# Shaping a nanobody against an acyl carrier protein

The starting design was a nanobody of 125 residues, modelled against a largely helical face of an acyl carrier protein from Actinomycetes. All structures and binding effects described here were predicted by computation, and none was measured in a laboratory.

Target sequence: MERFGIDELITLLRECAGEDESAALSGGDILDAEFEELGYDSLALFNTVNRIERDYRVRLPDHVVDEARTPRALIRAVSERLAEPA

Starting nanobody: QVQLVESGGGSVQAGGSLRLSCVASGDDFSDYAFGWFRQAPGKEREGVAALRYSSTRPYYADSVKGRFTVSLDNAKNTVYLQMNSLKPEDTALYYCAAINYAEPPSGSGLDDYYWGQGTQVTVSA

Co-folded model of the target and the binder:
């Protein structure tokens, strides 16, 4: 069973948004920080979601970008899809 | 083979409008996301706007939100970027990009995207 957690998310955020924005990810308390507070707009999240779908072969609901406003919420949404049968 | 061909760039004064088009060909695009990126001289390429082929929900960078509108005509496989209230800082080479989100990645970051050749937008003060 594939797993998706904070380390995997940080890796994708760095790849999709570039190094200049990745400095905000070094703090410990990022799970509940909003992506906008970390410097990521909805387009950066959209690109990250597309990468997750490709890497983990899952489909996420279109509204995930708008509703998954924190790393914790996004990780939960992805993990729920990974637990579903193909 | 997937090809993306941009058009509609040009020069305009601040406050003006332009409409960019991107014609996609060479595949079934049902599982693709489409986006517009831009690159100003001496800067890194940045995302501007995006949507999925199968969805009407657009996504925008904060810097263009409320001024730009991305849309898709599925019948023509054409992605549009309507740019209003243009500012000098919008000056850049604008690229159409596409990614098949159902295919496994073959590289990292933006290397998995298909890219057009770009169309120049110049906004003078």
């Amino acid at each position: 069973m594939e797993r998706f957690g904070i380390d995997e998310l940080i890796t994708l955020l760095r790849e999709c948004a570039g190094e200049d924005e990745s400095a905000a990810l070094s703090g410990g308390d990022i799970l509940d920080a909003e992506f906008e507070e970390l410097g990521y707009d909805s387009l950066a999240l959209f690109n990250t979601v597309n990468r997750i779908e490709r890497d983990y072969r899952v489909r996420l609901p279109d509204h995930v970008v708008d509703e998954a406003r924190t790393p914790r919420a996004l990780i939960r949404a992805v993990s729920e899809r990974l637990a579903e049968p193909a | 083979q997937v090809q993306l061909v941009e058009s509609g760039g040009g020069s305009v004064q601040a406050g003006g409008s332009l409409r960019l088009s991107c014609v996609a060909s060479g595949d079934d695009f049902s599982d693709y996301a489409f986006g517009w990126f831009r690159q100003a001289p001496g800067k890194e390429r940045e995302g501007v706007a995006a949507l999925r082929y199968s969805s009407t929900r657009p996504y925008y960078a904060d810097s263009v939100k409320g001024r730009f509108t991305v849309s898709l005509d599925n019948a023509k496989n054409t992605v549009y970027l309507q740019m209003n209230s243009l500012k000098p800082e919008d000056t850049a080479l604008y690229y159409c990009a596409a990614i098949n989100y159902a295919e496994p990645p073959s590289g990292s970051g933006l290397d998995d995207y298909y890219w057009g050749q770009g169309t120049q937008v110049t906004v003078s003060a």

Residues are numbered sequentially along each chain, not by an antibody scheme. The nanobody's A33 in CDR1 and A50, R52 and Y59 in CDR2 gathered around the target's F46. From CDR3, I99, P105 and D112 lay against the target's R54. Salt bridges joined the nanobody's D31, R52 and R57 to the target, and the framework reached the target's D41 and S42.

Every change was made in the nanobody, and each variant was compared with the baseline, the best design up to that point. Changes were carried forward only when the variant scored above it.

## 1. R57V

R57 in the nanobody's CDR2 formed a salt bridge with the target's D66. With valine in its place, the variant scored about level with the baseline. V57 made no lasting contact, so the bridge probably contributed little. Exposed charge pairs often gain little over being surrounded by water.

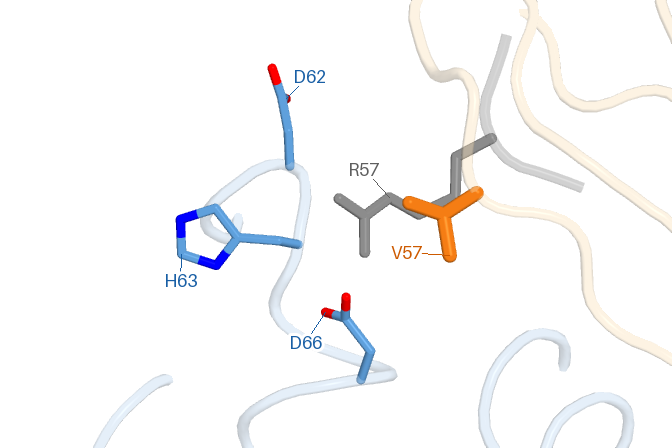
R57V near the target's D62, H63 and D66, with the old side chain in gray, the new one in orange and target residues in blue. In every panel, a dashed line is a polar contact in that particular model; the text counts only contacts that most of the models share.

## 2. D31N

In CDR1, D31 paired with the target's R59. Asparagine, similar in shape but uncharged, left the score essentially unchanged. N31 had no steady partner, which suggests that this salt bridge was also dispensable.

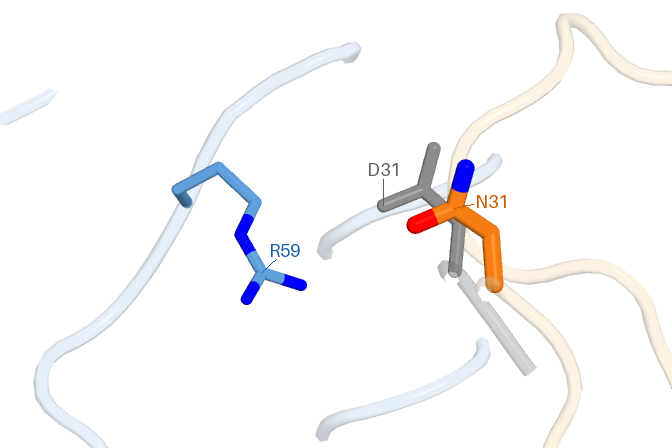
D31N beside the target's R59.

## 3. I99D and E103K

Both changes fell in CDR3, where I99 rested against the target's R54 and E103 only grazed it. The variant scored above the baseline and replaced it. D99 formed a salt bridge with R54, while K103 remained at the margin. The new charge pair is a plausible source of the gain, but the two changes were not tested separately.

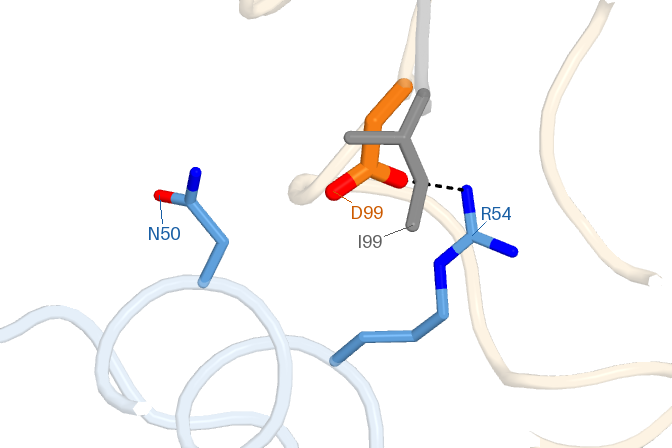
I99D with the target's N50 and R54.

## 4. R52K and P105R

R52 in CDR2 lay against the target's F46, hydrogen-bonded to N50 and formed a salt bridge with E53. P105 in CDR3 touched the target's R54 and D55. Together, the replacements scored far below the baseline, and the complex could not be modelled with confidence. Lysine keeps the charge but lacks arginine's flat, multiply hydrogen-bonding tip, and removing a proline can loosen a loop. Either might have been responsible.

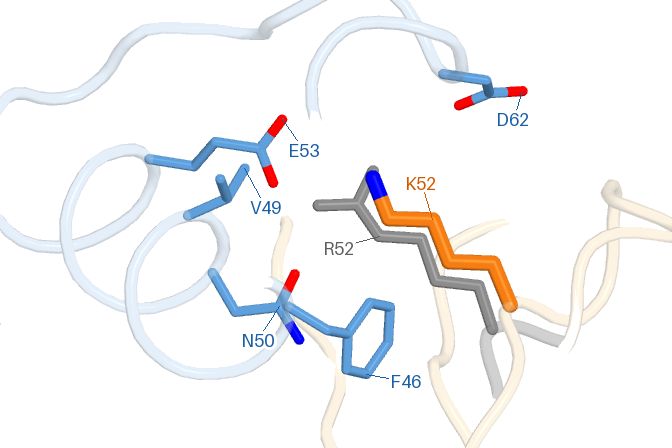
R52K among the target's F46, V49, N50, E53 and D62.

## 5. Y59R and D112E

The ring of Y59 in CDR2 covered the target's S42, L43, F46 and V65, and D112 in CDR3 made a salt bridge with the target's R54. This pair of changes fell far below the baseline, leaving no reliable binding arrangement to inspect. Putting a charge on a mostly hydrophobic patch seems the more disruptive step, although the longer acid at 112 cannot be cleared.

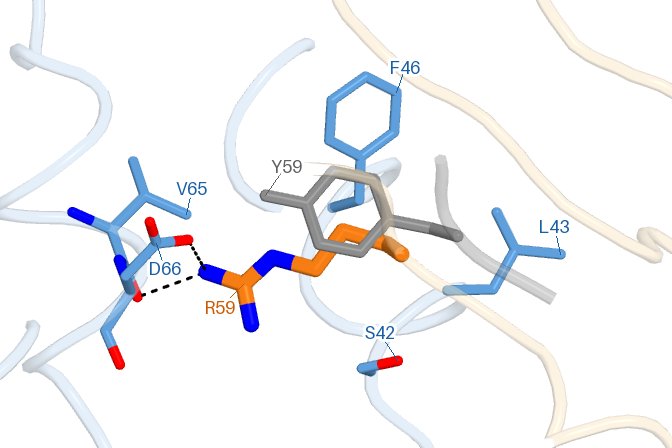
Y59R with the target's S42, L43, F46, V65 and D66.

## 6. F34L and T56G

Neither F34 in CDR1 nor T56 in CDR2 was in steady contact with the target. The variant scored above the baseline, and both changes were kept. The new residues also stayed out of the interface, but the backbone of the nanobody's P104 gained a hydrogen bond to the target's R54. A subtle shift in the loops may have helped, though the contacts do not reveal how, or which change mattered.

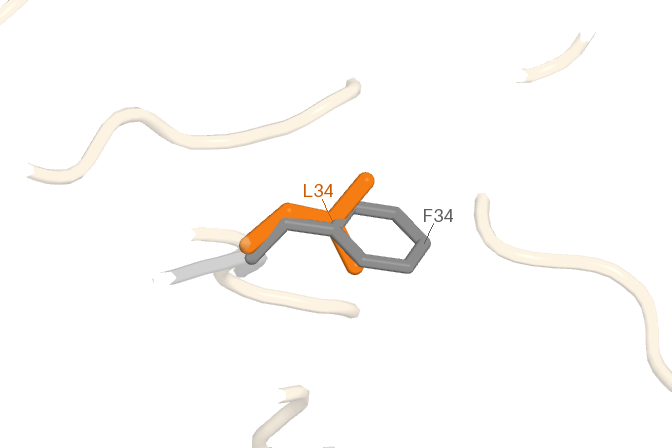
F34L, with no target residue close enough to be drawn.

## 7. A50F

The small A50 in CDR2 sat against the target's F46. Phenylalanine here put the score far below the baseline. The ring reached both L43 and F46 on the target, and the nanobody's R57 picked up the target's H63. In CDR3, however, Y101 and P104 lost their backbone hydrogen bonds to the target's R54, and P105 left D55. The extra bulk probably shifted the whole nanobody, so that a local gain in contact cost more elsewhere.

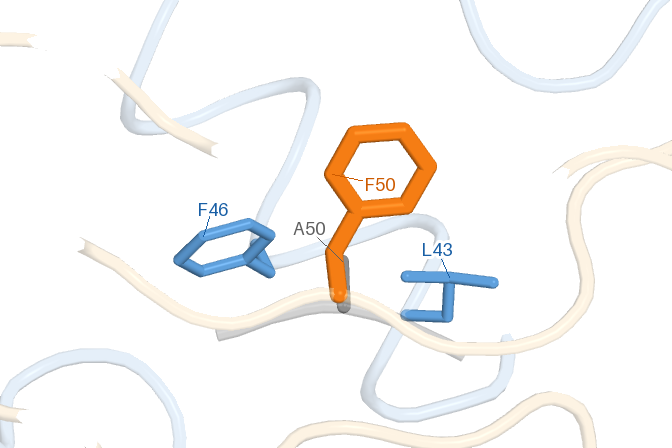
A50F against the target's L43 and F46.

## 8. A102S and D112Y

In CDR3, A102 brushed the target's R59, and D112 lay against its R54. The result was roughly a tie with the baseline. S102 stayed peripheral, while Y112 touched and hydrogen-bonded to the target's N47. The nanobody's L110 also reached the target's E15 and R51, but N100, K103 and P104 lost their backbone hydrogen bonds to R54. The loop appeared to have traded one set of contacts for another of similar worth.

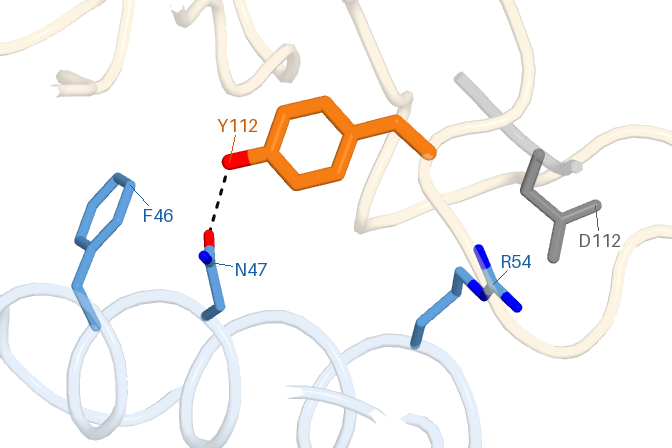
D112Y with the target's F46, N47 and R54.

## 9. Y101W

Y101 in CDR3 rested on the target's N50 and shared a backbone-to-backbone hydrogen bond with R54. The tryptophan variant scored below the baseline. Its larger ring lay against the target's E53 and R59 instead, and the backbone bond disappeared. The nanobody's R52 gained a salt bridge to the target's D62, but P104 lost its bond to R54 and P105 its contact with D55. Tryptophan probably could not fit without displacing the loop.

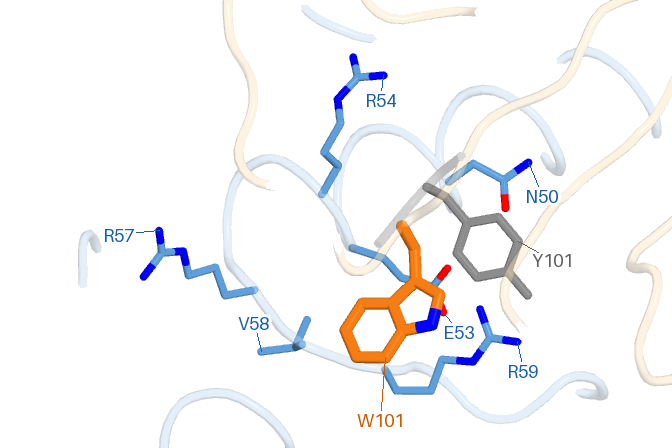
Y101W near the target's N50, E53, R54, R57, V58 and R59.

## 10. R52Y and Y101F

The nanobody's R52 engaged the target's F46, N50 and E53, while lying near the like-charged R59. Y101 met the target's N50 and the backbone of R54. With both replaced, the score dropped far below the baseline, and no trustworthy complex emerged. Phenylalanine removes only a hydroxyl, whereas tyrosine at 52 changes the shape and gives up the charge that paired with E53. That makes R52Y the likelier cause, though it was not isolated.

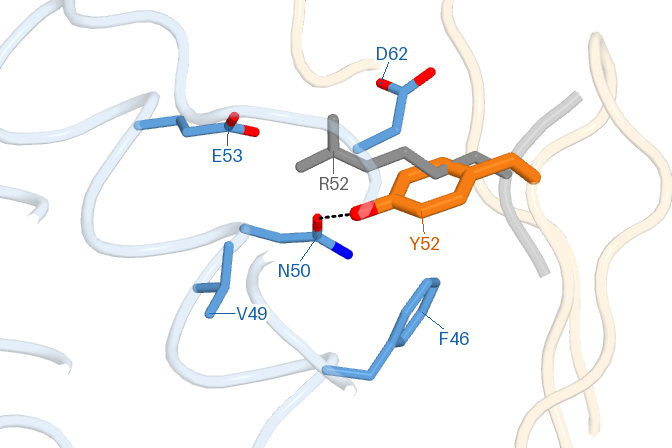
R52Y with the target's F46, V49, N50, E53 and D62.

## 11. S108N

S108 in CDR3 made only glancing contact with the target's R51. Asparagine scored much the same as the baseline. N108 found no regular partner, as might be expected at a position that contributed little.

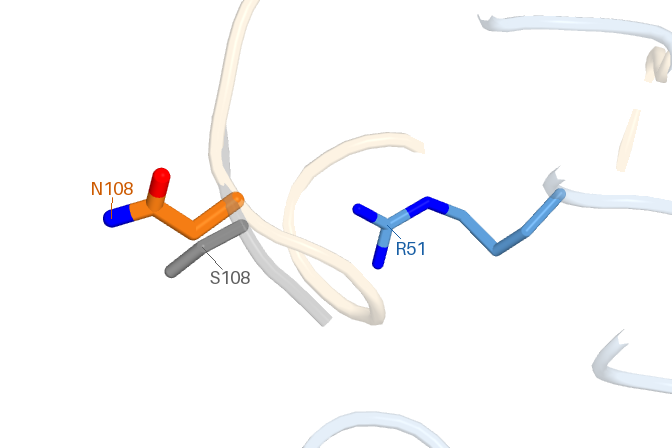
S108N near the target's R51.

## 12. R52Y and Y101Q

Tyrosine again replaced R52, the nanobody's link to the target's F46, N50 and E53, and glutamine replaced Y101, which lay by the target's N50 and R54. The variant landed far below the baseline, with its placement on the target uncertain. All three variants lacking R52 had now behaved this way, which suggests that the arginine mattered, although each carried a second change.

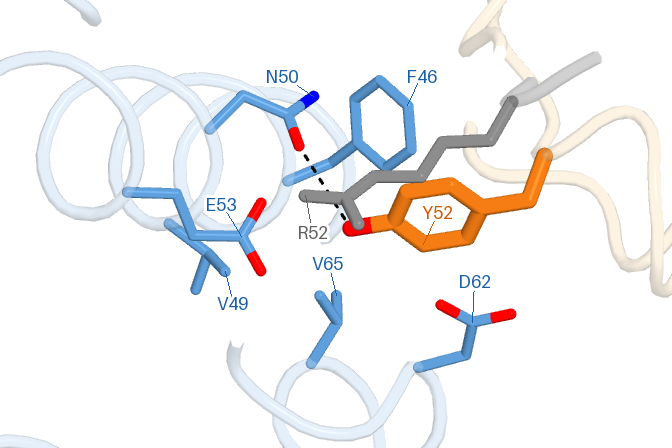
R52Y among the target's F46, V49, N50, E53, D62 and V65.

## 13. N100W

N100 in CDR3 hydrogen-bonded through its backbone to the target's R54. Tryptophan brought the score below the baseline. W100 scarcely reached R54, and the bonds from both this position and P104 were lost. A side chain can matter even when the backbone makes the contact, and here the bulky ring likely altered the loop's path.

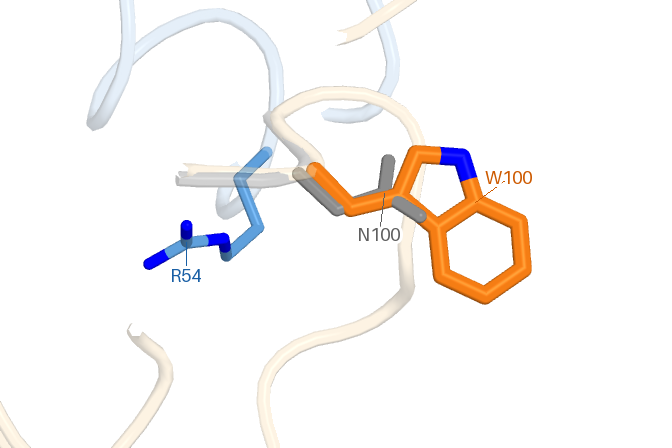
N100W beside the target's R54.

## 14. D99Y

D99, introduced in variant 3, held a salt bridge with the target's R54. Tyrosine scored above the baseline and was carried forward. Y99 lay against the target's N50, R51 and R54, a wider footprint than either isoleucine or aspartate had made. Arginine offers a flat head and a long hydrocarbon stem as well as a charge, and covering such surfaces with a ring was apparently worth more than the salt bridge.

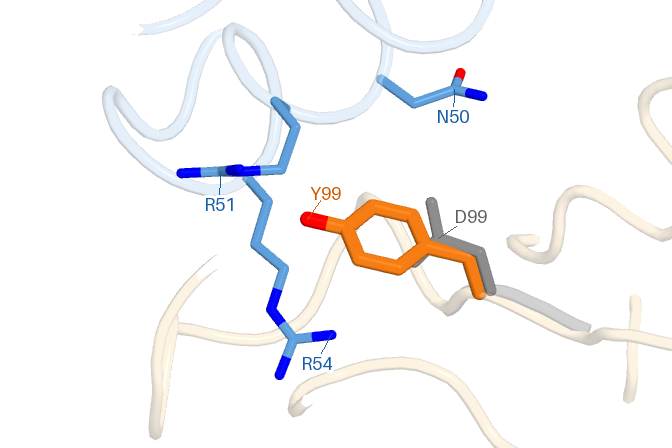
D99Y with the target's N50, R51 and R54.

## 15. Y59M and Y101K

The nanobody's Y59 spanned the target's S42, L43, F46 and V65, and Y101 met the target's N50 and the backbone of R54. This variant came in far below the baseline. M59 retained only L43 and F46. K101 still touched N50 and added a salt bridge to E53, but lost the backbone bond. The nanobody's R52 and S55 made new polar contacts around the target's L60 and D62. These gains evidently did not make up for the two rings, whose separate costs remain unknown.

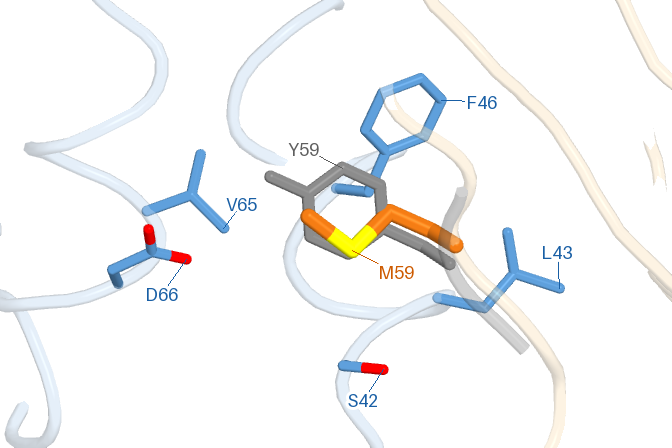
Y59M with the target's S42, L43, F46, V65 and D66.

## 16. L51V

L51 in CDR2 lay just within reach of the target's F46. Shortening it to valine made no appreciable difference to the score. V51 was equally marginal, so either side chain seemed to serve.

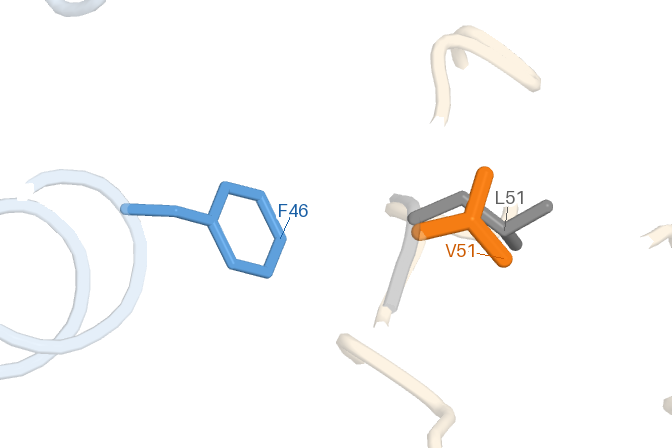
L51V near the target's F46.

## 17. Y101E

Glutamate replaced Y101, the CDR3 residue that rested on the target's N50 and bonded to the backbone of R54. The variant scored far below the baseline. E101 kept N50 but lost the backbone bond and sat close to the target's negatively charged E53. The nanobody's R52, R57 and Y59 gained contacts with the target's D62, hinting at a shifted fit. Repulsion probably added to the damage, but neutral tryptophan had also scored lower, so tyrosine's shape likely mattered too.

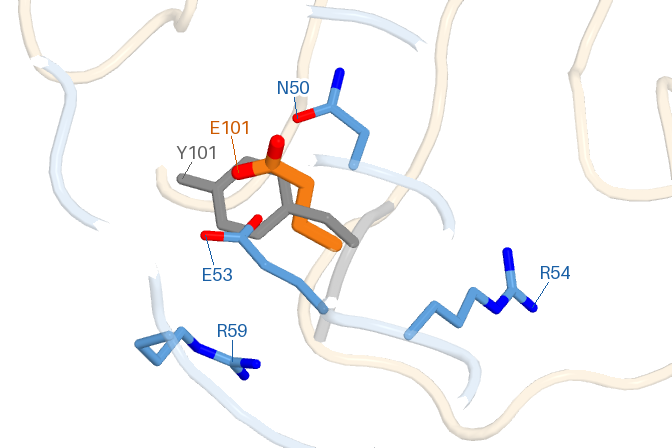
Y101E with the target's N50, E53, R54 and R59.

## The resulting design

The best design was variant 14, which differed from the start by F34L, T56G, I99Y and E103K. It scored far above the starting design, and its interface was predicted with confidence.

Final nanobody: QVQLVESGGGSVQAGGSLRLSCVASGDDFSDYALGWFRQAPGKEREGVAALRYSSGRPYYADSVKGRFTVSLDNAKNTVYLQMNSLKPEDTALYYCAAYNYAKPPSGSGLDDYYWGQGTQVTVSA

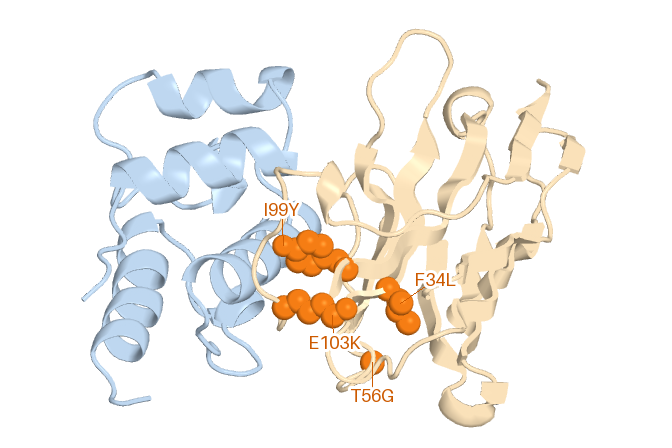
The whole final complex, with the target in pale blue, the nanobody in pale orange and the side chains that differ from the start as orange spheres.

## What this target wants from a binder

The predictions favored covering two neighboring sites. The first centered on the target's F46, with L43 and V65 nearby. It suited a small side chain at nanobody position 50. It also appeared to want tyrosine at 59 and arginine at 52, the latter reaching the target's N50 and E53, although those two positions were only changed alongside others.

The second site centered on the target's R54. The predictions favored tyrosine at nanobody positions 99 and 101, with the CDR3 backbone at 100, 101, 103 and 104 placed to hydrogen-bond to that arginine. Nanobody positions 31, 51, 57 and 108 tolerated the substitutions tried.

The changes to avoid, by these predictions, were added bulk at 50, 100 or 101 and an acid at 101 beside the target's E53. An extra contact or salt bridge was no guarantee of better predicted binding, especially when it disturbed the fit of CDR3 around the target's R54.